Student: A helix of our target, a DsbA family protein, presents a leucine that several nanobody side chains gather around.

The target sequence is: MSLRIAVSSQDHMQGNPDAIIELVEYGDYQCPYCGEAYPNVKKVQEVLGNKLRFIFRNFPLEAHPNALHAAIAAEVAGDMGKFWEMHDMLYENQNQLDDAHLITFVQKLGLNVKEFEEKFSESKYVERVEKDMEGALRSGLNGTPSFYINGVKYNGSYEASEILAYIENL

The starting nanobody is: EVQLVESGGGLVQTGGSLRLSCTASGSFFSGYFAGWYRQVPGTQYELVAGIIWETKLVYEDSVKGRFTISRDNAKNTLYLQMNSLKPEDTGMYYCAGLSKEGYEFSWGQGTQVTVSS

Co-folded model of the target and the binder:
């Protein structure tokens, strides 16, 4: 399986934009397995440093009642300059993703609540999330989290040591 | 565990039509995602057609206007109507989807479609 939607300037990216290793995650903020993967991705980023760029894309599962709104919250925060801060907040608080707690996170990040609430209802954010989901389905995603490394679907575990071992053998 | 069973494949001439069916156990297709993937031997799977969020239809560009995905939730059945078939449509066609409670896709065993010139 290969990544069908190439990474572009429209993606949320951390790390060196010129890195030789590209890690794409399709994830769900309410998924327990994505929550488990979250610290492992941080470890991979720490170990590889400037050799890695990390991209996060949305795939909220229907089984998780707050996942779609959490994904929209991250996208809105992104337009307000704080995507990665909201992304981290959401994964670090997976038991508290209802709309009231999303507003609490907006406040903690110093974002304007009224502006966030106005944007939260705009169709372009749900459309962005749906576009990510369509791209994942076209790329052969079979659950969350799903990882693509240099455009190739990674089918190993999300343990940092296994991801790093895979990367070392590229 | 959901079982998906495809039927309706076969040999057909260029310009012909086939209708694929996929029957699921339970209410599998009433929810999140259901779709048809295909694989030409030696290539990757590609999404041919899908239904997302119960209502959004997506199609691979080369099949738009020729293929129509639909479902009958009362029968737990997903359909792919394939018209104006071309030799490049030859491949193994798989029904797949994600249940409301699932974290990973269920896949059928596939049905062969062969389009002769």
């Amino acid at each position: 399986m290969s990544l069908r939607i190439a990474v572009s300037s429209q993606d949320h990216m951390q790390g060196n934009p010129d890195a030789i290793i590209e890690l794409v995650e399709y994830g769900d903020y309410q998924c327990p397995y994505c929550g488990e993967a979250y610290p492992n991705v941080k470890k991979v980023q720490e170990v590889l440093g400037n050799k890695l760029r990390f991209i996060f894309r949305n795939f909220p599962l229907e089984a998780h009642p707050n996942a779609l709104h959490a994904a929209i919250a991250a996208e809105v925060a992104g337009d307000m300059g704080k995507f990665w801060e909201m992304h981290d907040m959401l994964y670090e608080n997976q038991n508290q993703l209802d709309d009231a707690h999303l507003i609490t996170f907006v406040q903690k990040l110093g974002l304007n609540v009224k502006e966030f609430e106005e944007k939260f209802s705009e169709s372009k954010y749900v459309e962005r999330v749906e576009k990510d989901m369509e791209g994942a389905l076209r790329s052969g995603l079979n659950g969350t989290p799903s990882f693509y490394i240099n455009g190739v679907k990674y089918n190993g575990s999300y343990e940092a040591s296994e991801i790093l071992a895979y990367i070392e053998n590229l | 565990e959901v079982q998906l069973v495809e039927s309706g494949g076969g040999l057909v001439q260029t310009g012909g039509s086939l209708r694929l069916s996929c029957t699921a156990s339970g209410s599998f297709f009433s929810g999140y995602f259901a779709g048809w993937y295909r694989q030409v031997p030696g290539t990757q799977y590609e999404l041919v057609a899908g239904i997302i969020w119960e209502t959004k239809l997506v199609y691979e560009d080369s099949v738009k206007g020729r293929f129509t995905i639909s479902r009958d939730n009362a029968k737990n059945t997903l359909y792919l109507q394939m018209n104006s078939l071309k030799p490049e449509d030859t491949g193994m066609y798989y029904c797949a989807g994600l249940s409301k409670e699932g974290y990973e896709f269920s896949w059928g065993q596939g049905t062969q479609v062969t389009v002769s010139s």

Which leucine is it, and how are the candidates judged?

Tutor: It is target Leu137, numbering each chain sequentially rather than by an antibody scheme. Every structure and outcome here is computed, and none is measured. Each candidate is compared with the parent, the best design so far.

Student: Binder Tyr103, in CDR3, rests against target His64. If we swap in Tyr103→Glu, does the binder hold on any differently?

Tutor: Yes, it is predicted to hold on better, and this becomes the parent. Glu103 keeps that contact, hydrogen-bonds to His64 and reaches target Leu61. A carboxylate probably suits the histidine better than ring packing alone.

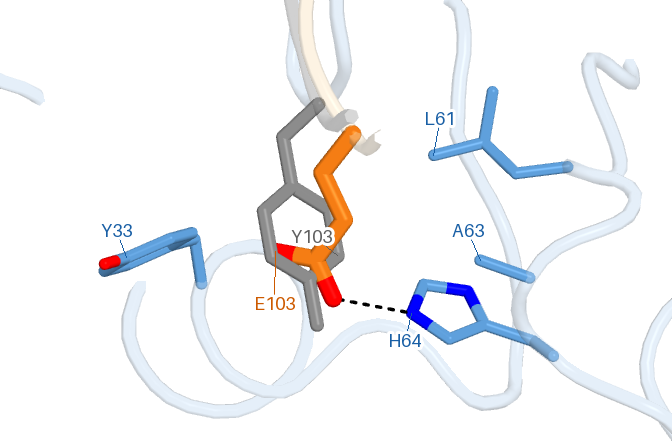
Tyr103→Glu, with the old side chain gray, the new one orange, and target Tyr33, Leu61, Ala63 and His64 blue. Here and below, any dashes link polar atoms that lie close in one sampled model; the discussion ignores those that don't recur across predictions.

Student: Binder Phe33, in CDR1, lies against target Leu137, while Leu98 in CDR3 grazes target Leu61. Is Phe33→Tyr with Leu98→Asp an improvement?

Tutor: Yes, a predicted improvement, and both edits carry forward. Tyr33 contacts target Phe59, Leu61, Met133 and Leu137 and hydrogen-bonds to the Pro60 backbone. Asp98 bonds to the backbone of target Glu62. Both plausibly secure this loop, though their contributions cannot be separated here.

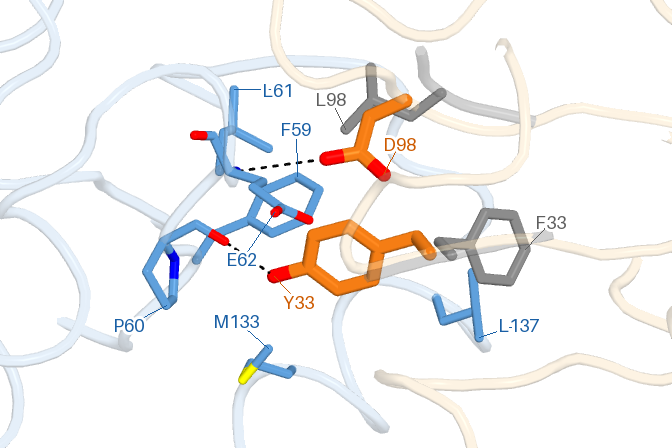
Phe33→Tyr and Leu98→Asp beside target Phe59, Pro60, Leu61, Glu62, Met133 and Leu137.

Student: Binder Tyr32 sits against target Pro60, Leu61, Glu62 and Met133, and its backbone bonds to Glu62. Does Tyr32→Arg weaken or strengthen binding?

Tutor: It weakens predicted binding, so the parent stays. Arg32 only brushes target Glu62 and Ala63, and binder Tyr33 loses its hold on the loop. The ring at 32 seems to support its neighbour.

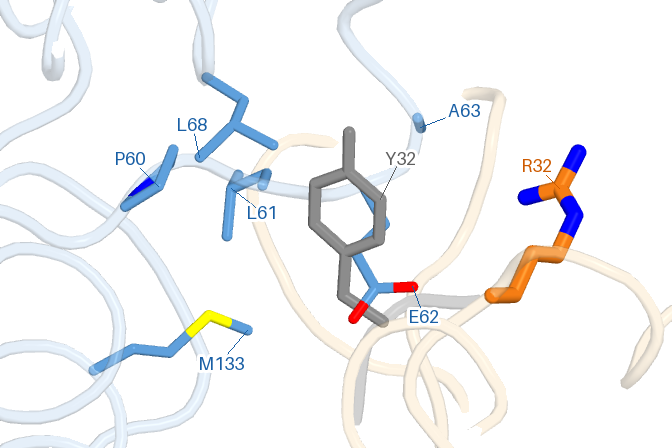
Tyr32→Arg with target Pro60, Leu61, Glu62 and Met133.

Student: Binder Tyr33 bridges that loop and the helix. Phe105, in CDR3, meets target Phe59, Leu137 and Asn142, sharing a backbone hydrogen bond with the last. Would Tyr33→Asn with Phe105→Tyr disrupt binding?

Tutor: Yes, modelled binding is severely disrupted. Each new residue retains only target Leu137, and binder Asp98 loses its hydrogen bond. Asparagine may be too small and polar, or the hydroxyl at 105 may fit poorly.

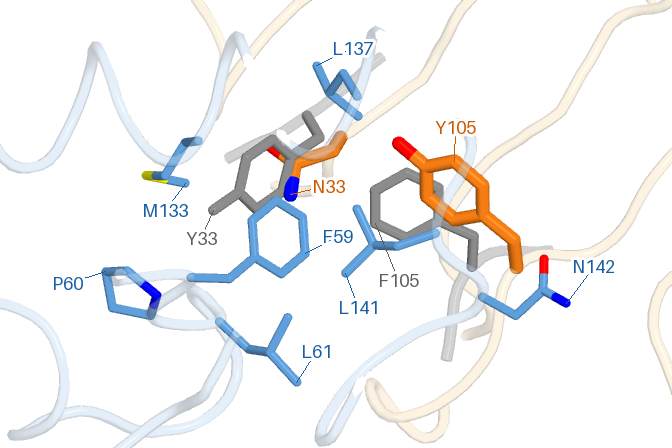
Tyr33→Asn and Phe105→Tyr near target Phe59, Pro60, Leu137 and Asn142.

Student: Binder Glu101, in CDR3, has no stable partner, unlike the bridging Tyr33. What is the effect of Tyr33→Phe with Glu101→Asn?

Tutor: Strongly negative, by prediction. Phe33 touches only target Leu137, Asn101 skims target Ala63, and binder Lys56 loses its salt bridge to target Glu134. The missing hydroxyl is a likely cause, although the edit at 101 could contribute.

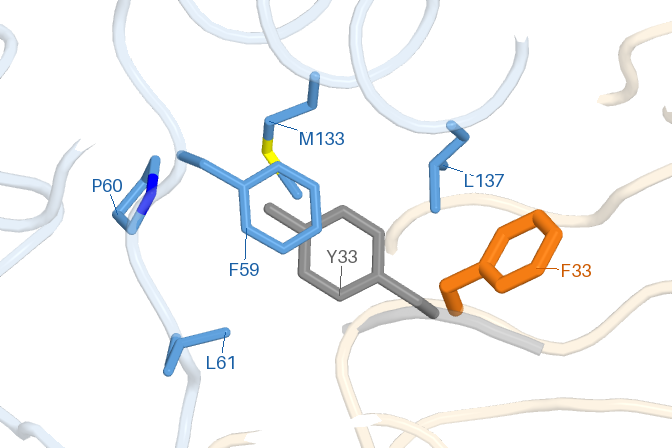
Tyr33→Phe among target Phe59, Pro60, Leu61, Met133 and Leu137.

Student: Binder Trp53, in CDR2, covers target Leu68, Glu130 and Met133 and hydrogen-bonds to Glu130. Glu104, in CDR3, hardly reaches target Asn142 and Gly143. With Trp53→Phe and Glu104→Leu, does the candidate bind more tightly than the parent?

Tutor: No, it is expected to bind less tightly. Phe53 keeps the packing without the hydrogen bond, Leu104 remains peripheral, and binder Trp107 leaves target Asn142. The lost bond or a leucine with little to bury against could be responsible.

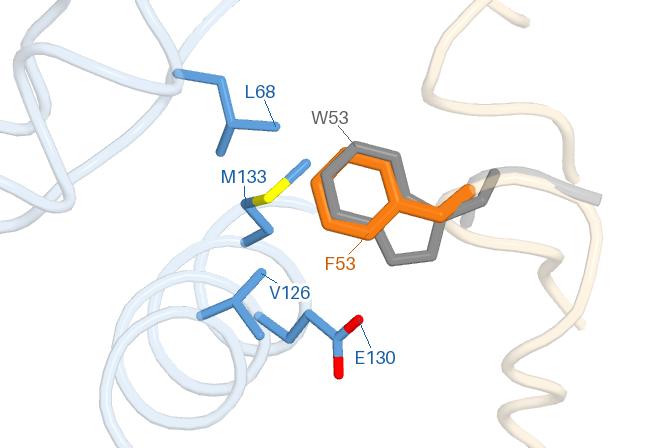
Trp53→Phe beside target Leu68, Val126, Glu130 and Met133.

Student: Binder Ile51, in CDR2, only grazes target Leu137. If we swap in Ile51→Gly, does the hold change?

Tutor: Yes, the binder loses much of its predicted hold. Gly51 makes no lasting contact, binder Tyr32 leaves target Met133, and binder Tyr33 loses target Phe59 and its bond to Pro60. Isoleucine probably braces the nanobody's own fold, which flexible glycine cannot do.

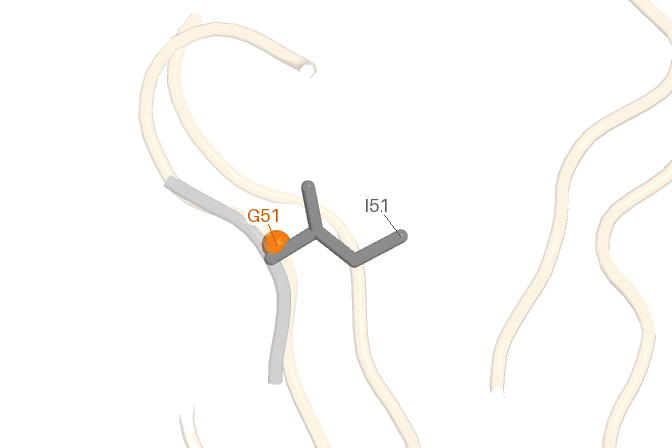
Ile51→Gly, with no target residue close enough to draw.

Student: Binder Ser30, in CDR1, brushes target Glu62. Lys56, in CDR2, leans on target Glu130 and pairs with Glu134. Is Ser30→Thr with Lys56→Val an improvement?

Tutor: No, it is a large computed step backward. Thr30 stays marginal, Val56 scarcely meets Glu130, and binder Tyr33 loses its loop contacts. Removing a salt bridge from this acidic patch seems the likelier cause, but neither edit is isolated.

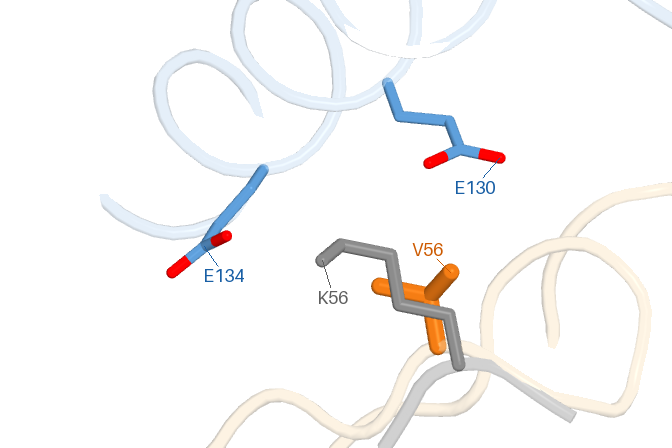
Lys56→Val opposite target Glu130 and Glu134.

Student: Binder Tyr33 still spans target Phe59, Leu61, Met133 and Leu137 and bonds to Pro60. Does Tyr33→Ala alone weaken or strengthen binding?

Tutor: It weakens modelled binding. Ala33 keeps only Phe59 and Leu137, suggesting that tyrosine's reach and hydrogen bond matter. The drop is smaller than in the asparagine and phenylalanine candidates, so their accompanying edits may have added harm.

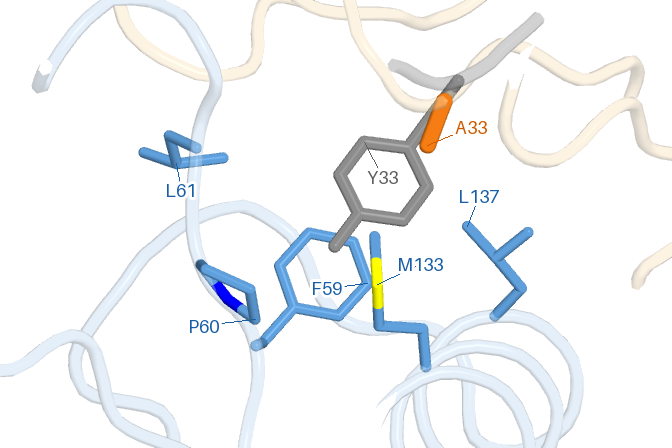
Tyr33→Ala with target Phe59, Pro60, Leu61, Met133 and Leu137.

Student: Binder Tyr32 touches the target's Pro60 loop and Met133, while Val58 in CDR2 touches target Glu134 and Arg138. Would Tyr32→Trp with Val58→Leu disrupt binding?

Tutor: Yes, predicted binding suffers. Trp32 keeps the loop but loses Met133, Leu58 trades Arg138 for Leu137, and binder Trp53 loses its hydrogen bond. The bulkier side chains may shift the fit against the helix.

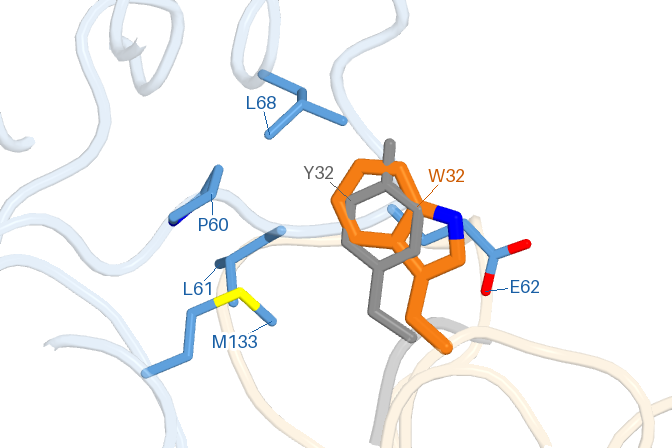
Tyr32→Trp near target Pro60, Leu61, Glu62, Leu68 and Met133.

Student: In binder CDR2, Gly50 just reaches target Leu137, and the Tyr59 backbone bonds to target Arg138. What is the effect of Gly50→Glu with Tyr59→Ile?

Tutor: Strongly negative in the prediction. The binder cannot be placed reliably, so no contacts explain it. One guess is that glutamate forces bulk and charge into the tight, nonpolar space around Leu137.

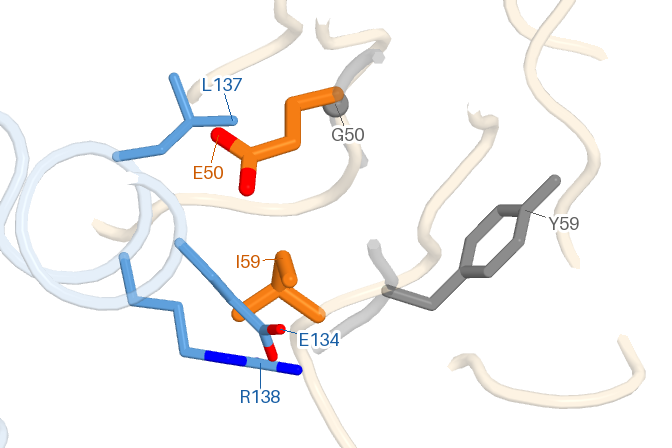
Gly50→Glu and Tyr59→Ile laid onto the parent's pose, with target Glu134, Leu137 and Arg138.

Student: Binder Gly102, in CDR3, skims target Ala63, and Phe105 nestles against target Phe59, Leu137 and Asn142. Does Gly102→Arg with Phe105→Trp bind more tightly?

Tutor: No, it is expected to bind about as tightly, so the parent stays. Arg102 remains at the edge, and Trp105 reproduces the old contacts, backbone bond included. There appears to be room for a larger ring.

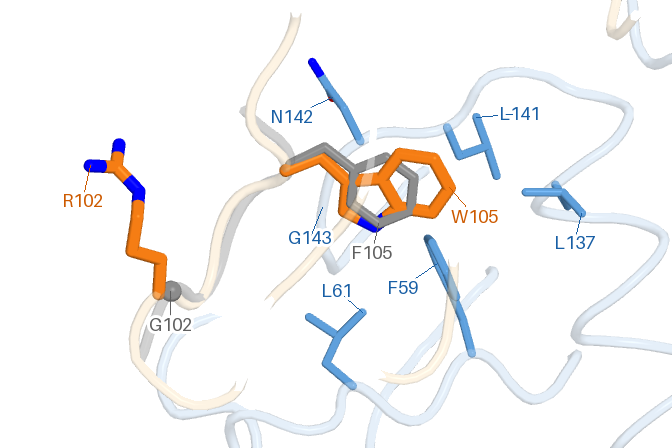
Gly102→Arg and Phe105→Trp with target Phe59, Leu137, Leu141 and Asn142.

Student: Binder Trp53 still covers target Leu68, Glu130 and Met133, bonding to Glu130, and Glu104 hovers near target Asn142 and Gly143. If we swap in Trp53→Leu and Glu104→Arg, does the hold change?

Tutor: Yes, the predicted hold is better, and this becomes the parent. Leu53 keeps the packing without the bond, and Arg104 hydrogen-bonds to Asn142. The backbones of binder Gly31 and Ser99 gain bonds to target Glu62 and Ala63, respectively. Since Phe53 has the same partners in a weaker candidate, arginine may make the difference, though leucine could also fit better.

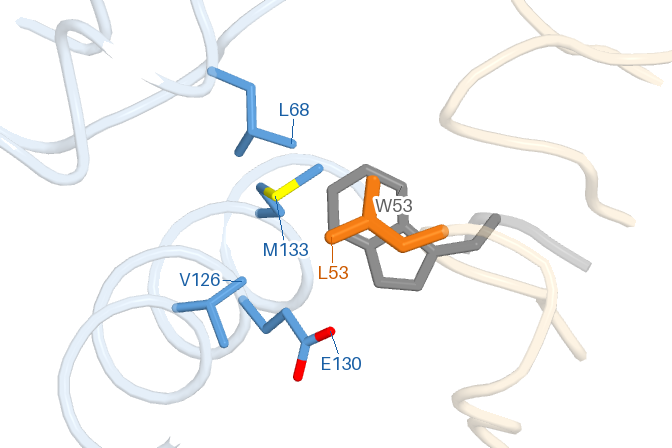
Trp53→Leu beside target Leu68, Val126, Glu130 and Met133.

Student: Binder Tyr32 now contacts target Leu68 as well as Pro60, Leu61, Glu62 and Met133. Is Tyr32→Lys an improvement?

Tutor: No, it is a large predicted step backward. Lys32 gains a salt bridge to Glu62 and a bond to the Leu61 backbone, but gives up Leu68 and Met133, and binder Tyr33 loses its bond to Pro60. Arginine, tryptophan and lysine all lose Met133 here, suggesting that tyrosine's fit matters more than charge pairing.

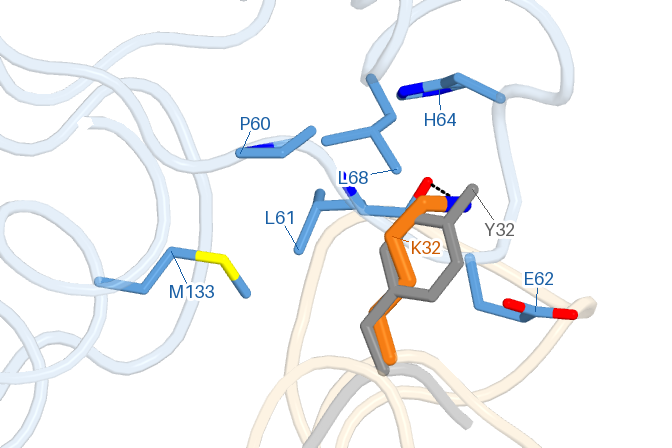
Tyr32→Lys among target Pro60, Leu61, Glu62, Leu68 and Met133.

Student: Binder Tyr59 bonds through its backbone to target Arg138, and Arg104 bonds to target Asn142. Would Tyr59→Asn with Arg104→Met disrupt binding?

Tutor: Yes, computed binding is weaker. Asn59 preserves its backbone bond, while Met104 merely rests against target Asn142 and Gly143. Binder Gly31 and Asp98 also lose their bonds to target Glu62. This fits a preference for hydrogen bonding at 104, without clearing the edit at 59.

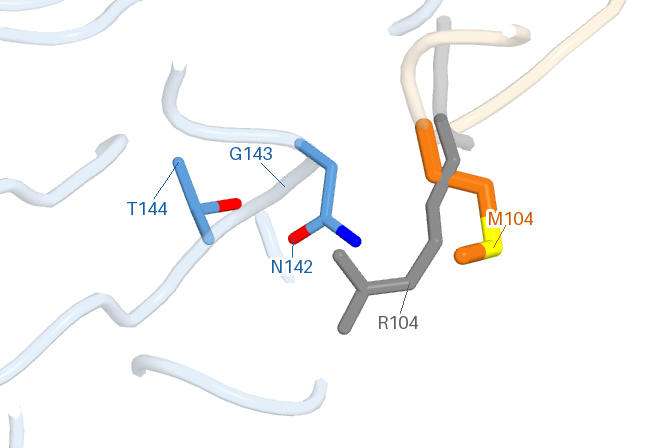
Arg104→Met beside target Asn142, Gly143 and Thr144.

Student: Which design comes out best overall?

Tutor: The one carrying Phe33→Tyr, Trp53→Leu, Leu98→Asp, Tyr103→Glu and Glu104→Arg. Its predicted binding is far better than the starting design's, and its interface is confidently modelled.

Its sequence is: EVQLVESGGGLVQTGGSLRLSCTASGSFFSGYYAGWYRQVPGTQYELVAGIILETKLVYEDSVKGRFTISRDNAKNTLYLQMNSLKPEDTGMYYCAGDSKEGERFSWGQGTQVTVSS

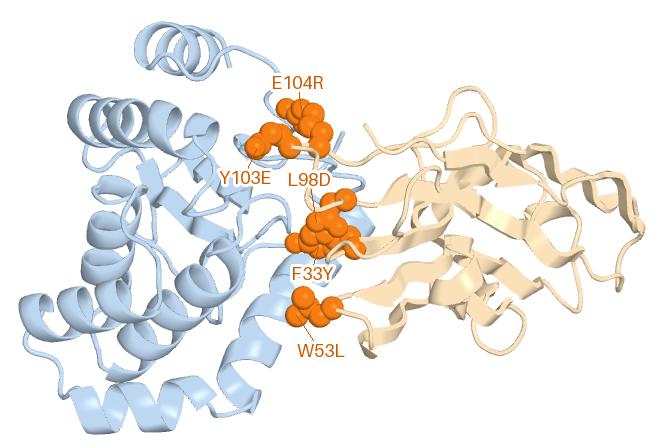
The whole final complex, with the target pale blue, the binder pale orange, and side chains that differ from the start as orange spheres.

Student: So what does this target want from a binder?

Tutor: The predictions favor tyrosines at binder positions 32 and 33, joining the target's Pro60 loop to the nonpolar helix face at Met133 and Leu137. Position 105 suits phenylalanine or tryptophan against target Phe59 and Leu137, and leucine suffices at 53.

Around that core they favor well-placed polar groups: binder Glu103 for target His64, Asp98 for the target's Glu62 backbone, Arg104 for target Asn142, and Lys56 for target Glu134. Of these, only Glu103 is supported by an edit made alone.

They disfavor replacing the ring at 32 with a flexible positive side chain, shrinking 33, or putting glycine at 51, despite its scant contact. Less certainly, because the edits come in pairs, they disfavor glutamate at 50 and nonpolar side chains at 56 or 104.